# Nanobody variants against a Lachnospiraceae nucleotidyltransferase domain-containing protein

Target sequence: MTAQVSKIVENDFRKRLERVLYLIESYGIRYSEIGVFGSYARNDYVAASDIDLCIITDYRPGLKVSGSLREDAEELNVDIVWITPDSFQNSDSRFMTNIRKDYRRVA

Starting nanobody, numbered sequentially along the chain: QVQLVETGGGLVQAGGSLRLSCVASGGNEIILAMGWFRQAPGKERDFVAGISSVDDTTYYQDSVKGRFTISRDNAKNTVYLQMNSLKPEDTAVYYCKASVLSSGPKSGDGGVWGRGTLVTVSS

Predicted starting complex, target first:
Amino acid sequence: MTAQVSKIVENDFRKRLERVLYLIESYGIRYSEIGVFGSYARNDYVAASDIDLCIITDYRPGLKVSGSLREDAEELNVDIVWITPDSFQNSDSRFMTNIRKDYRRVA
Amino acid sequence: QVQLVETGGGLVQAGGSLRLSCVASGGNEIILAMGWFRQAPGKERDFVAGISSVDDTTYYQDSVKGRFTISRDNAKNTVYLQMNSLKPEDTAVYYCKASVLSSGPKSGDGGVWGRGTLVTVSS
């Protein structure tokens, strides 16, 4: 990947991430943290990669709000995972361990 | 770590205008987004406006659209909030926020907040 193509992909990542952070705020979602994991957190993504985003909260919104956010995020190729703070801190599942390993906080 | 300092708050009559400024300085963090939030007495902190770090796309809470304008001066590392047609319900402490990408998997602050500036709109 050339330096120019890498910059375009990085700017696209930042733009999609900014947009979904805006959506989360506009929906009034309460959270402790928001972070990225997976390929974007490891800097090994390609242009078509989904952004893996976790919202760490005890206050997951109802189905109407969370469903609307999921649909908006899908338009941006952002996959949202809802995690409680207790699970994020204390779960020893392989899924959670992999998230913590790569995790980079964005909010 | 980047630091944010807000200025421009004060007392103004309903219908009046104020311009808030937020200067970002220091730090080496990647800033993902900058924006304004407000906290009215007895309420939670609410999003007001944001501006893209990439292409200056702007975002507004519905209640302020048409009245508030967010802008950025990259040469000064400053984000502005022009507030026109102010109403008493706009009374709040206004906070600048920068969403930042942490440097790694260690626990870090995903966002940086200013100290806030008080805006009071009298009827």

All structures and binding outcomes described here are computed predictions, not measurements.

1. The first variant is Y59L/V100T/L101D. In the starting nanobody, Y59 in CDR2 lies against target R19 and Y22, while in CDR3, V100 grazes target R105 and V106 and L101 rests on target R104. Computed binding goes down sharply, and the starting sequence remains the working design. No reliable pose emerges. Losing an aromatic ring and making two hydrophobic side chains polar could each be costly, but their effects cannot be separated.

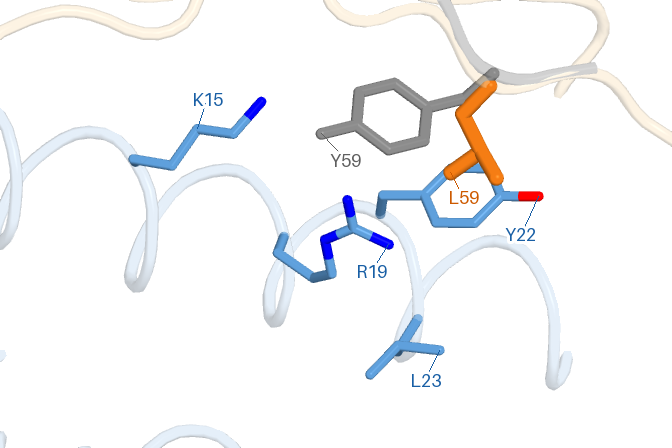
Y59L overlaid on the earlier pose near target K15, R19, Y22 and L23, with the old side chain gray, the new one orange and target residues blue. Throughout, dashed lines are the polar contacts of just the one model drawn; the text goes by what most predictions agree on, which may be fewer bonds.

2. S103E replaces a CDR3 serine that only brushes target R104. The variant scores above the start and becomes the working design. The glutamate makes the same faint contact. A negative charge may suit this arginine-rich stretch of the target, although no salt bridge appears to explain the gain.

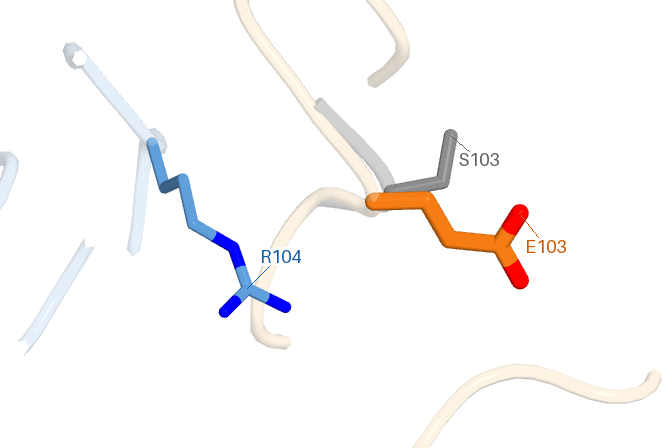
S103E beside target R104.

3. A33Q lengthens a CDR1 alanine that sits against target Y22. The replacement is predicted to impair binding and is set aside. The glutamine reaches target E18, L21 and Y22 but only skims them. With its present neighbors, it seems to give up a snug contact without finding a partner for its amide.

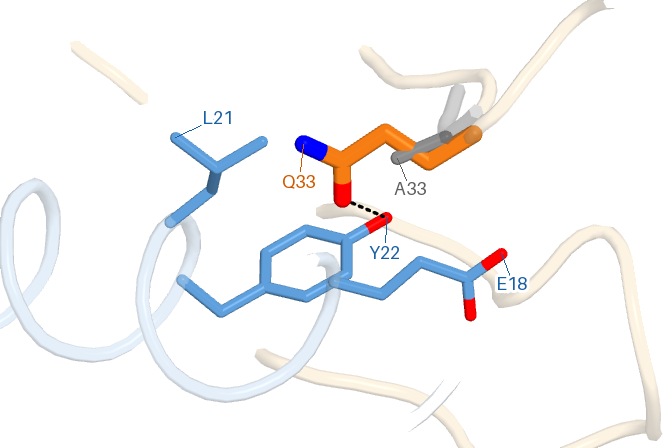
A33Q with target E18, L21 and Y22.

4. I51Y/Y59E changes two CDR2 residues: I51, whose backbone hydrogen-bonds to target Y22, and Y59, which lies on target R19 and Y22. This variant scores far below the working design and is dropped. The model cannot place it with confidence. Both variants lacking Y59 have fared badly, suggesting that its broad ring is useful, though neither tests that position alone.

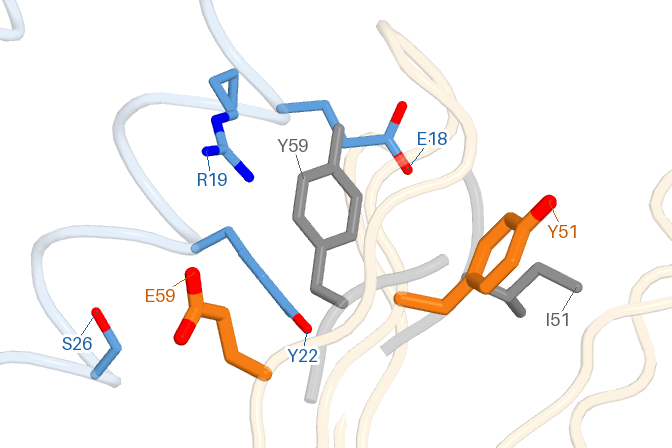
I51Y and Y59E near target E18, R19, Y22 and S26.

5. G110W puts tryptophan in place of a CDR3 glycine in light contact with target R105, V106 and A107. Computed binding drops steeply, so the glycine stays. There is no dependable pose to inspect. The loop passes close to the target's terminal strand here and probably has no room for an indole ring.

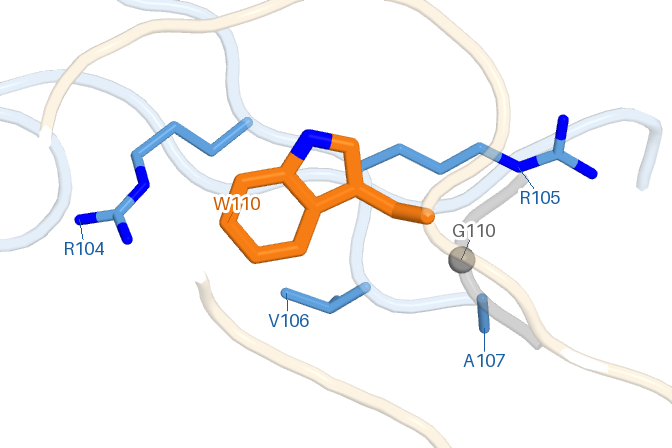
G110W alongside target residues R104 to A107.

6. S102P alters a CDR3 serine that hydrogen-bonds to target R104 through its backbone, and to the backbone of target R105 through both backbone and side chain. It is predicted to diminish binding severely and is not kept. No convincing complex forms in the model. Proline lacks a backbone NH and restricts the chain's shape, which likely disrupts pairing with the target strand.

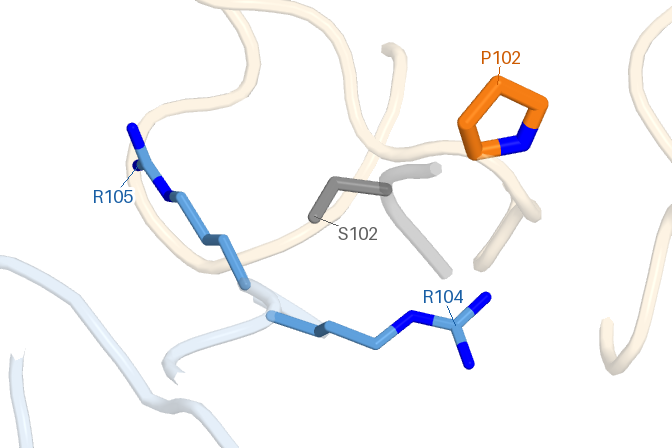
S102P superimposed on the earlier pose at target R104 and R105.

7. S99F/G104A/G110P replaces three CDR3 residues with only glancing contacts: S99 with target V106, G104 with target Y103 and R104, and G110 with target R105 to A107. Computed binding is about unchanged, and the working design stands. F99 now rests against target L21, E25 and A107, P110 meets target R105, and A104 remains peripheral. Nanobody T57 also gains a hydrogen bond to target K15. The added contacts may be offset by strain in a loop that has lost two glycines.

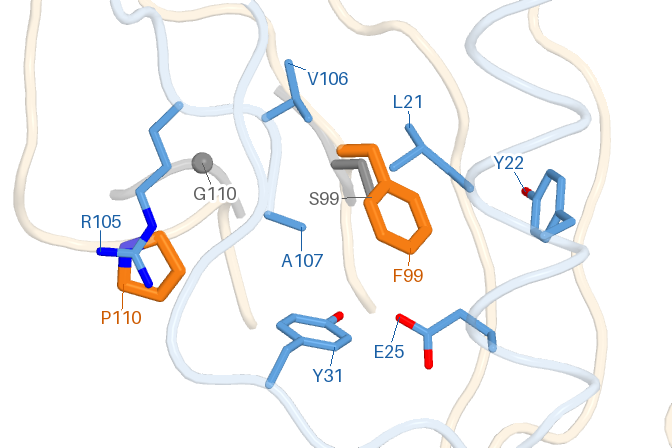
S99F and G110P among target L21, Y22, E25, Y31 and R105 to A107.

8. L32V/L101S shortens two leucines, L32 in CDR1 against target L17 and V106, and L101 in CDR3 against target R104. The pair scores well below the working design, a large loss, and both leucines are retained. Its pose is too uncertain to read. The shorter side chains may leave hydrophobic surface uncovered, and either replacement could be responsible.

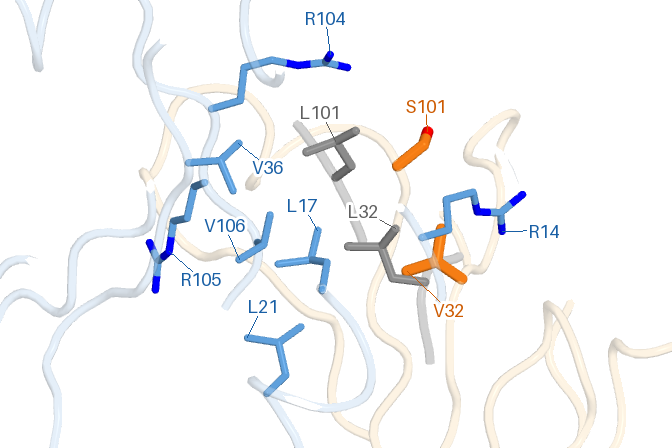
L32V and L101S laid over the earlier pose, near target R14, L17, L21 and R104 to V106.

9. L32M/V54A again changes the leucine on target L17 and V106, along with a CDR2 valine touching target N11, R14 and K15. The variant scores level with the working design and is not adopted. M32 keeps the leucine's partners and adds target R14, while A54 holds only target K15. Nanobody L101 picks up target F13 and V106. A long hydrophobic side chain appears acceptable at position 32, though a gain there could mask a loss at 54.

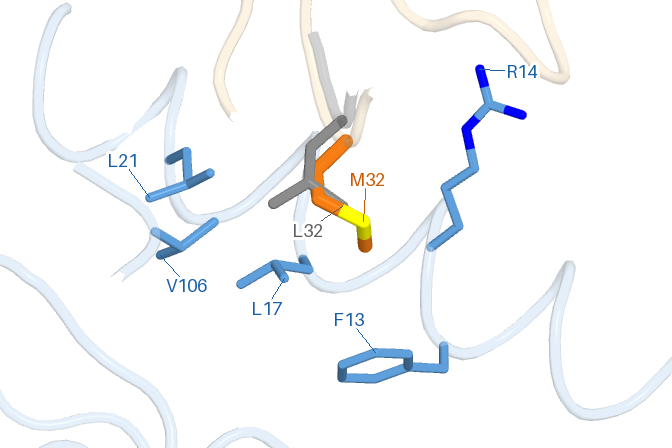
L32M with target F13, R14, L17, L21 and V106.

10. S99N replaces the CDR3 serine at the edge of target V106. It is predicted to boost binding and joins S103E in the working design. The asparagine leans on target L21 and hydrogen-bonds to the backbone of target V106. It seems long enough to span helix and strand while offering the strand a polar partner.

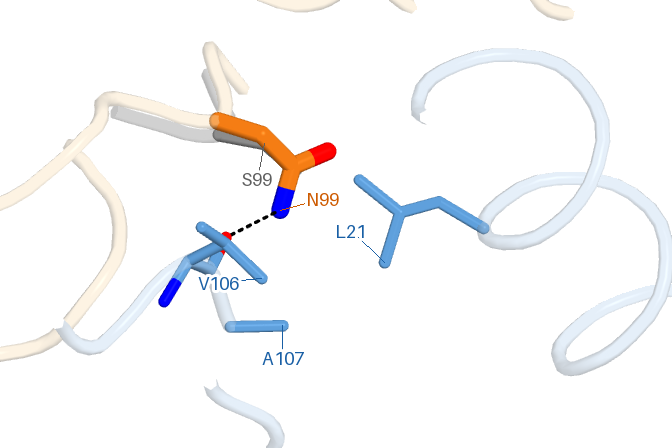
S99N with target L21, V106 and A107.

11. S53G/S102A removes two hydroxyls. S53 in CDR2 hydrogen-bonds to target R14 and E18, and S102 in CDR3 bonds to target R104 and R105. Computed binding holds steady, and the working design is left as it is. G53 keeps a backbone bond to target E18, and A102 keeps its backbone bonds to both arginines while lying against them. The main chain therefore seems to matter more than either hydroxyl, consistent with the proline result at 102.

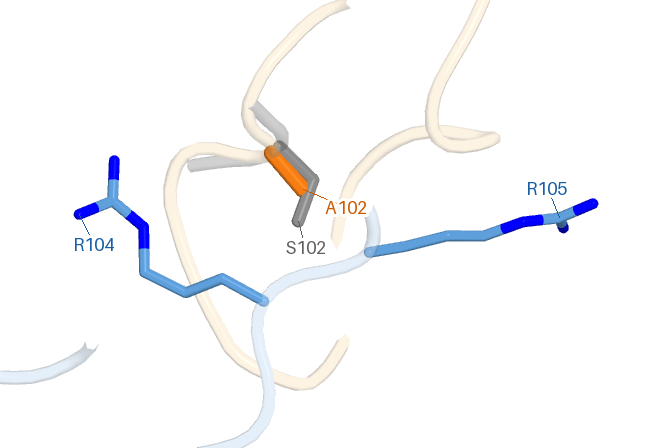
S102A next to target R104 and R105.

12. N99P/V100F/S102A reworks the CDR3 stretch where N99 contacts target L21 and V106, V100 grazes target R105 and V106, and S102 pairs with the strand. The variant scores about the same and is not carried forward. The pose shifts, leaving P99 on target A107 and neither F100 nor A102 in lasting contact. Nanobody L32, F37 and F47 lose their contacts with target V106, E25 and Y22, respectively. Instead, nanobody N28 hydrogen-bonds to target Y103 and R104, and nanobody E29 meets target R105. These gains may compensate, so the tie says little about the original pose.

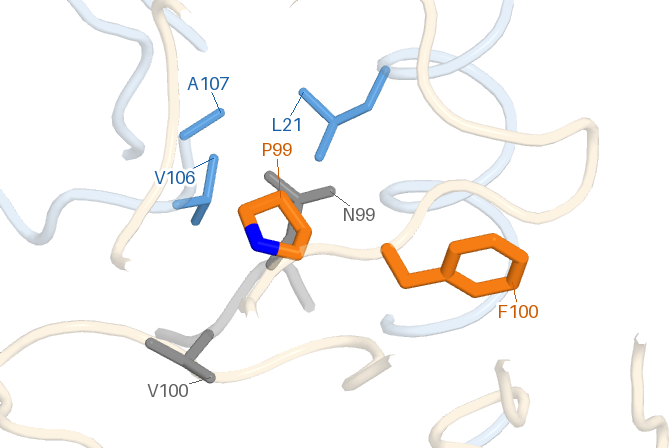
N99P and V100F near target L21, V106 and A107.

13. G110A adds a methyl group to the CDR3 glycine skirting target R105 to A107. Computed binding goes down, and glycine is retained. The alanine presses more fully on all three residues, and nanobody K97 gains a salt bridge to target E25, but nanobody D109 loses its backbone bond to target R105. Even a small side chain may nudge the loop out of position, outweighing the extra contact.

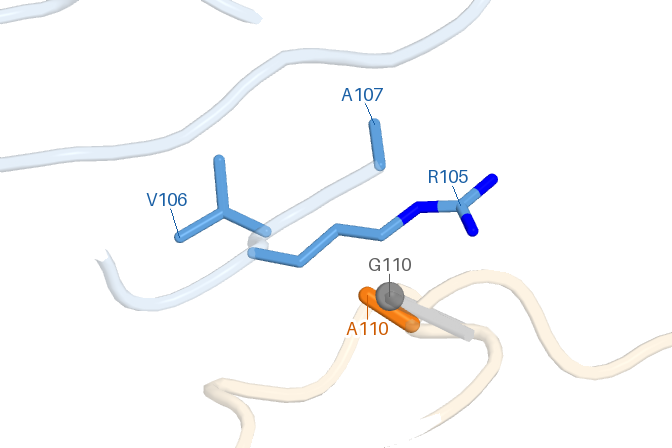
G110A with target R105, V106 and A107.

14. G110L places a branched hydrophobic side chain at the same glycine, next to target R105 to A107. The replacement is predicted to impair binding greatly and is discarded. The model settles on no trustworthy pose. As with tryptophan, crowding against the strand is a plausible cause.

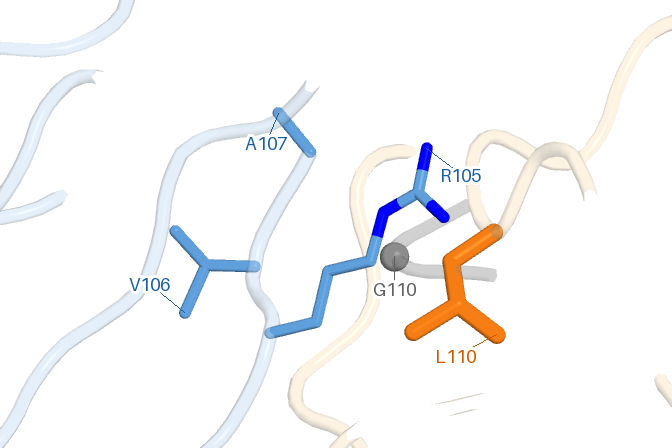
G110L beside target R105, V106 and A107.

15. G110F tries a flat aromatic ring where the glycine approaches target R105 to A107. It scores far below the working design, which keeps G110. Again the pose is unresolved. All three bulky replacements carry a large predicted penalty, whereas alanine costs less and compact proline was tolerated alongside other changes. Limited space is the simplest reading.

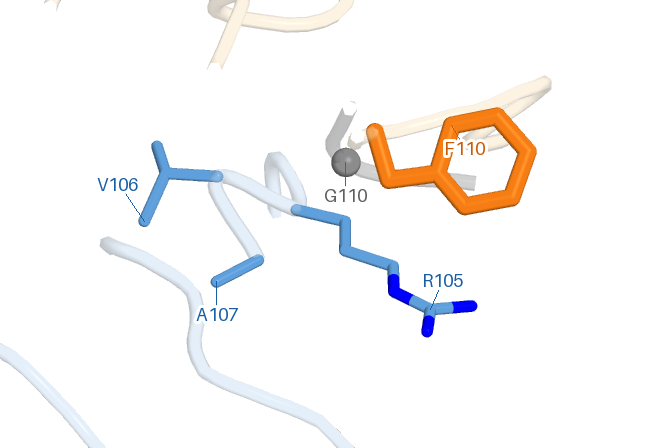
G110F near target R105, V106 and A107.

16. S53L/D109G replaces the CDR2 serine bonded to target R14 and E18 and the CDR3 aspartate whose backbone bonds to target R105. Computed binding goes up, and both replacements enter the working design. L53 has no persistent target contact, and G109 only brushes target R105. Nanobody L32 gains contact with target R14, and nanobody S52 with target E18. Nanobody D55 loses its salt bridge to target K15 and comes close to the like-charged target E18. These contacts do not explain the gain, though a more flexible CDR3 might contribute.

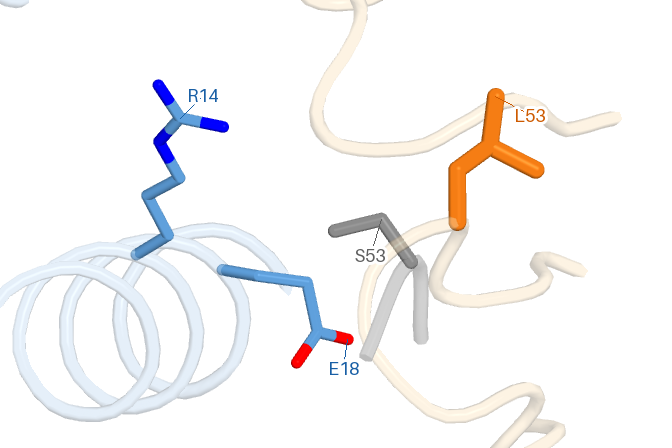
S53L with target R14 and E18.

17. G50V fills out a CDR2 glycine that has no stable contact with the target. The variant is predicted to improve binding and becomes the working design. The valine also stays clear of the target, while nanobody F47 loses contact with target E25 and nanobody N99 loses its bond to target V106. The interface offers no explanation. Valine favors strand conformations and may help by supporting the nanobody's own fold.

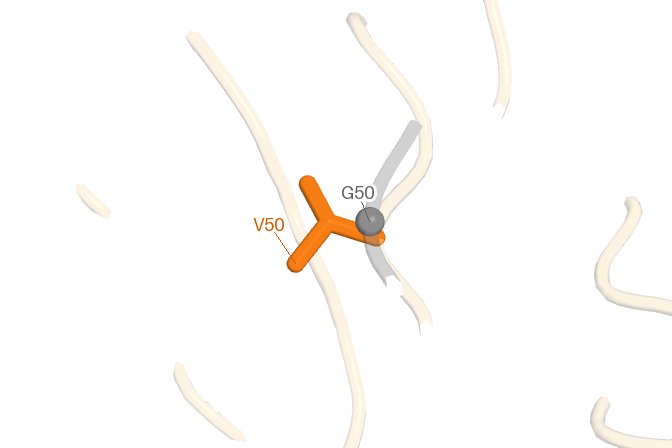
G50V, with no target residue near enough to be drawn.

18. I31T/A33Q/M34I changes three CDR1 residues. At this stage I31 and M34 have no consistent target contact, and A33 just reaches target E18. The combination scores above the working design, and all three are kept. T31 makes a backbone hydrogen bond to target R14, and Q33 lies against target E18 and bonds to its backbone, while I34 stays off the target. Nanobody S52 hydrogen-bonds to target E18, F47 returns to target E25, and D55 trades a salt bridge with target R19 for one with target K15. Nanobody V54 loses its contact with target K15. A33Q alone lowered computed binding earlier, so the changed surroundings may now let its amide find a partner, but no single replacement can be credited.

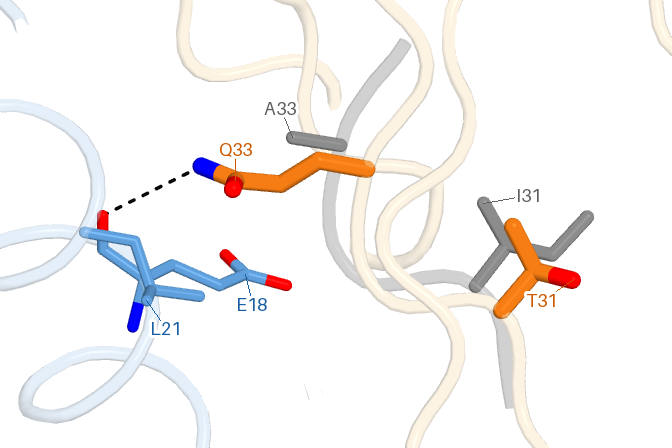
I31T and A33Q near target E18 and L21.

19. V100Y/S102Y puts tyrosines at two CDR3 positions, where V100 now pairs backbone to backbone with target V106 and S102 bonds to target R104 and R105. Computed binding goes down heavily, and the variant is set aside. Y100 keeps its backbone bond, but Y102 retains only the bond to target R104. Nanobody L32 loses target V106, and nanobody N99 loses target L21. The two rings together probably disturb the loop's fit along the strand.

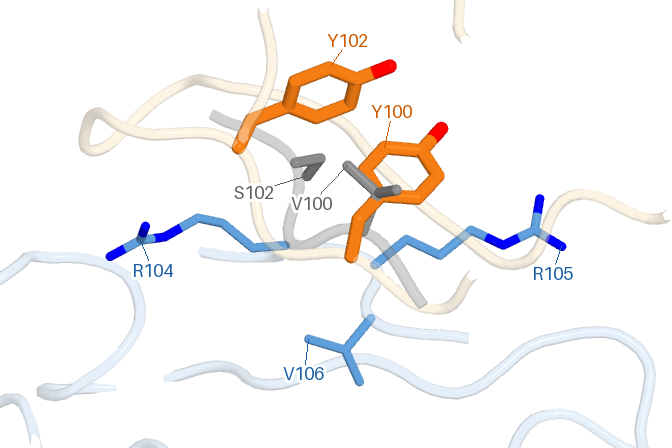
V100Y and S102Y along target R104, R105 and V106.

The best design is the one from variant 18. It carries I31T/A33Q/M34I/G50V/S53L/S99N/S103E/D109G, and its computed binding is far above that of the start, with a confidently modelled interface.

Final nanobody: QVQLVETGGGLVQAGGSLRLSCVASGGNEITLQIGWFRQAPGKERDFVAVISLVDDTTYYQDSVKGRFTISRDNAKNTVYLQMNSLKPEDTAVYYCKANVLSEGPKSGGGGVWGRGTLVTVSS

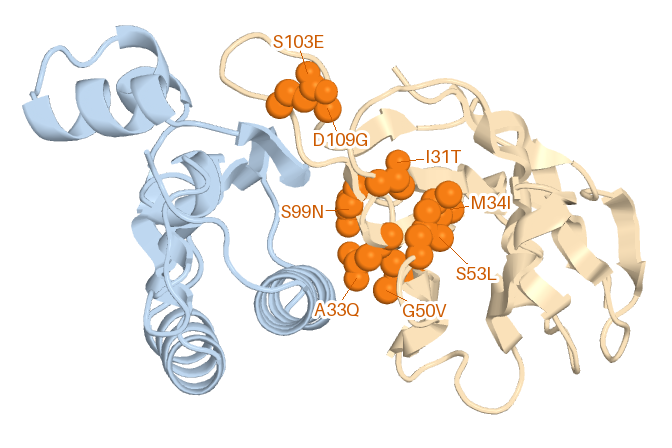
The final complex, with the target pale blue, the nanobody pale orange and side chains that differ from the start shown as orange spheres.

The predictions favor a binder that holds both the target's helix from R14 to E25 and its strand from R104 to V106. Along the strand, nanobody V100 and S102 supply backbone hydrogen bonds, and a small residue suits position 102. Nanobody L101 covers target R104 and V106, and glutamate is preferred to serine at 103. Between helix and strand, the models favor a long hydrophobic residue at nanobody position 32, against target L17 and V106, and asparagine at 99, against target L21.

On the helix, the favored design lays nanobody F37, F47 and Y59 over target R19, Y22 and E25, and offers hydrogen bonds to target R14 and E18 from nanobody T31, Q33 and S52. Opposite charges pair nanobody D55 with target K15, nanobody K97 with target E25, and nanobody E44 with target loop residue R30. Most of these roles are inferred from the modelled contacts and were not tested singly. Valine at nanobody position 50 is also favored, without touching the target.

The predictions argue against proline at nanobody position 102, paired tyrosines at 100 and 102, and bulk at 110, where glycine does best. They also suggest caution in replacing Y59 or shortening L32 and L101, although those changes were seen only in combinations. Added contact alone is a poor guide on this target, especially when it costs a backbone bond to the strand.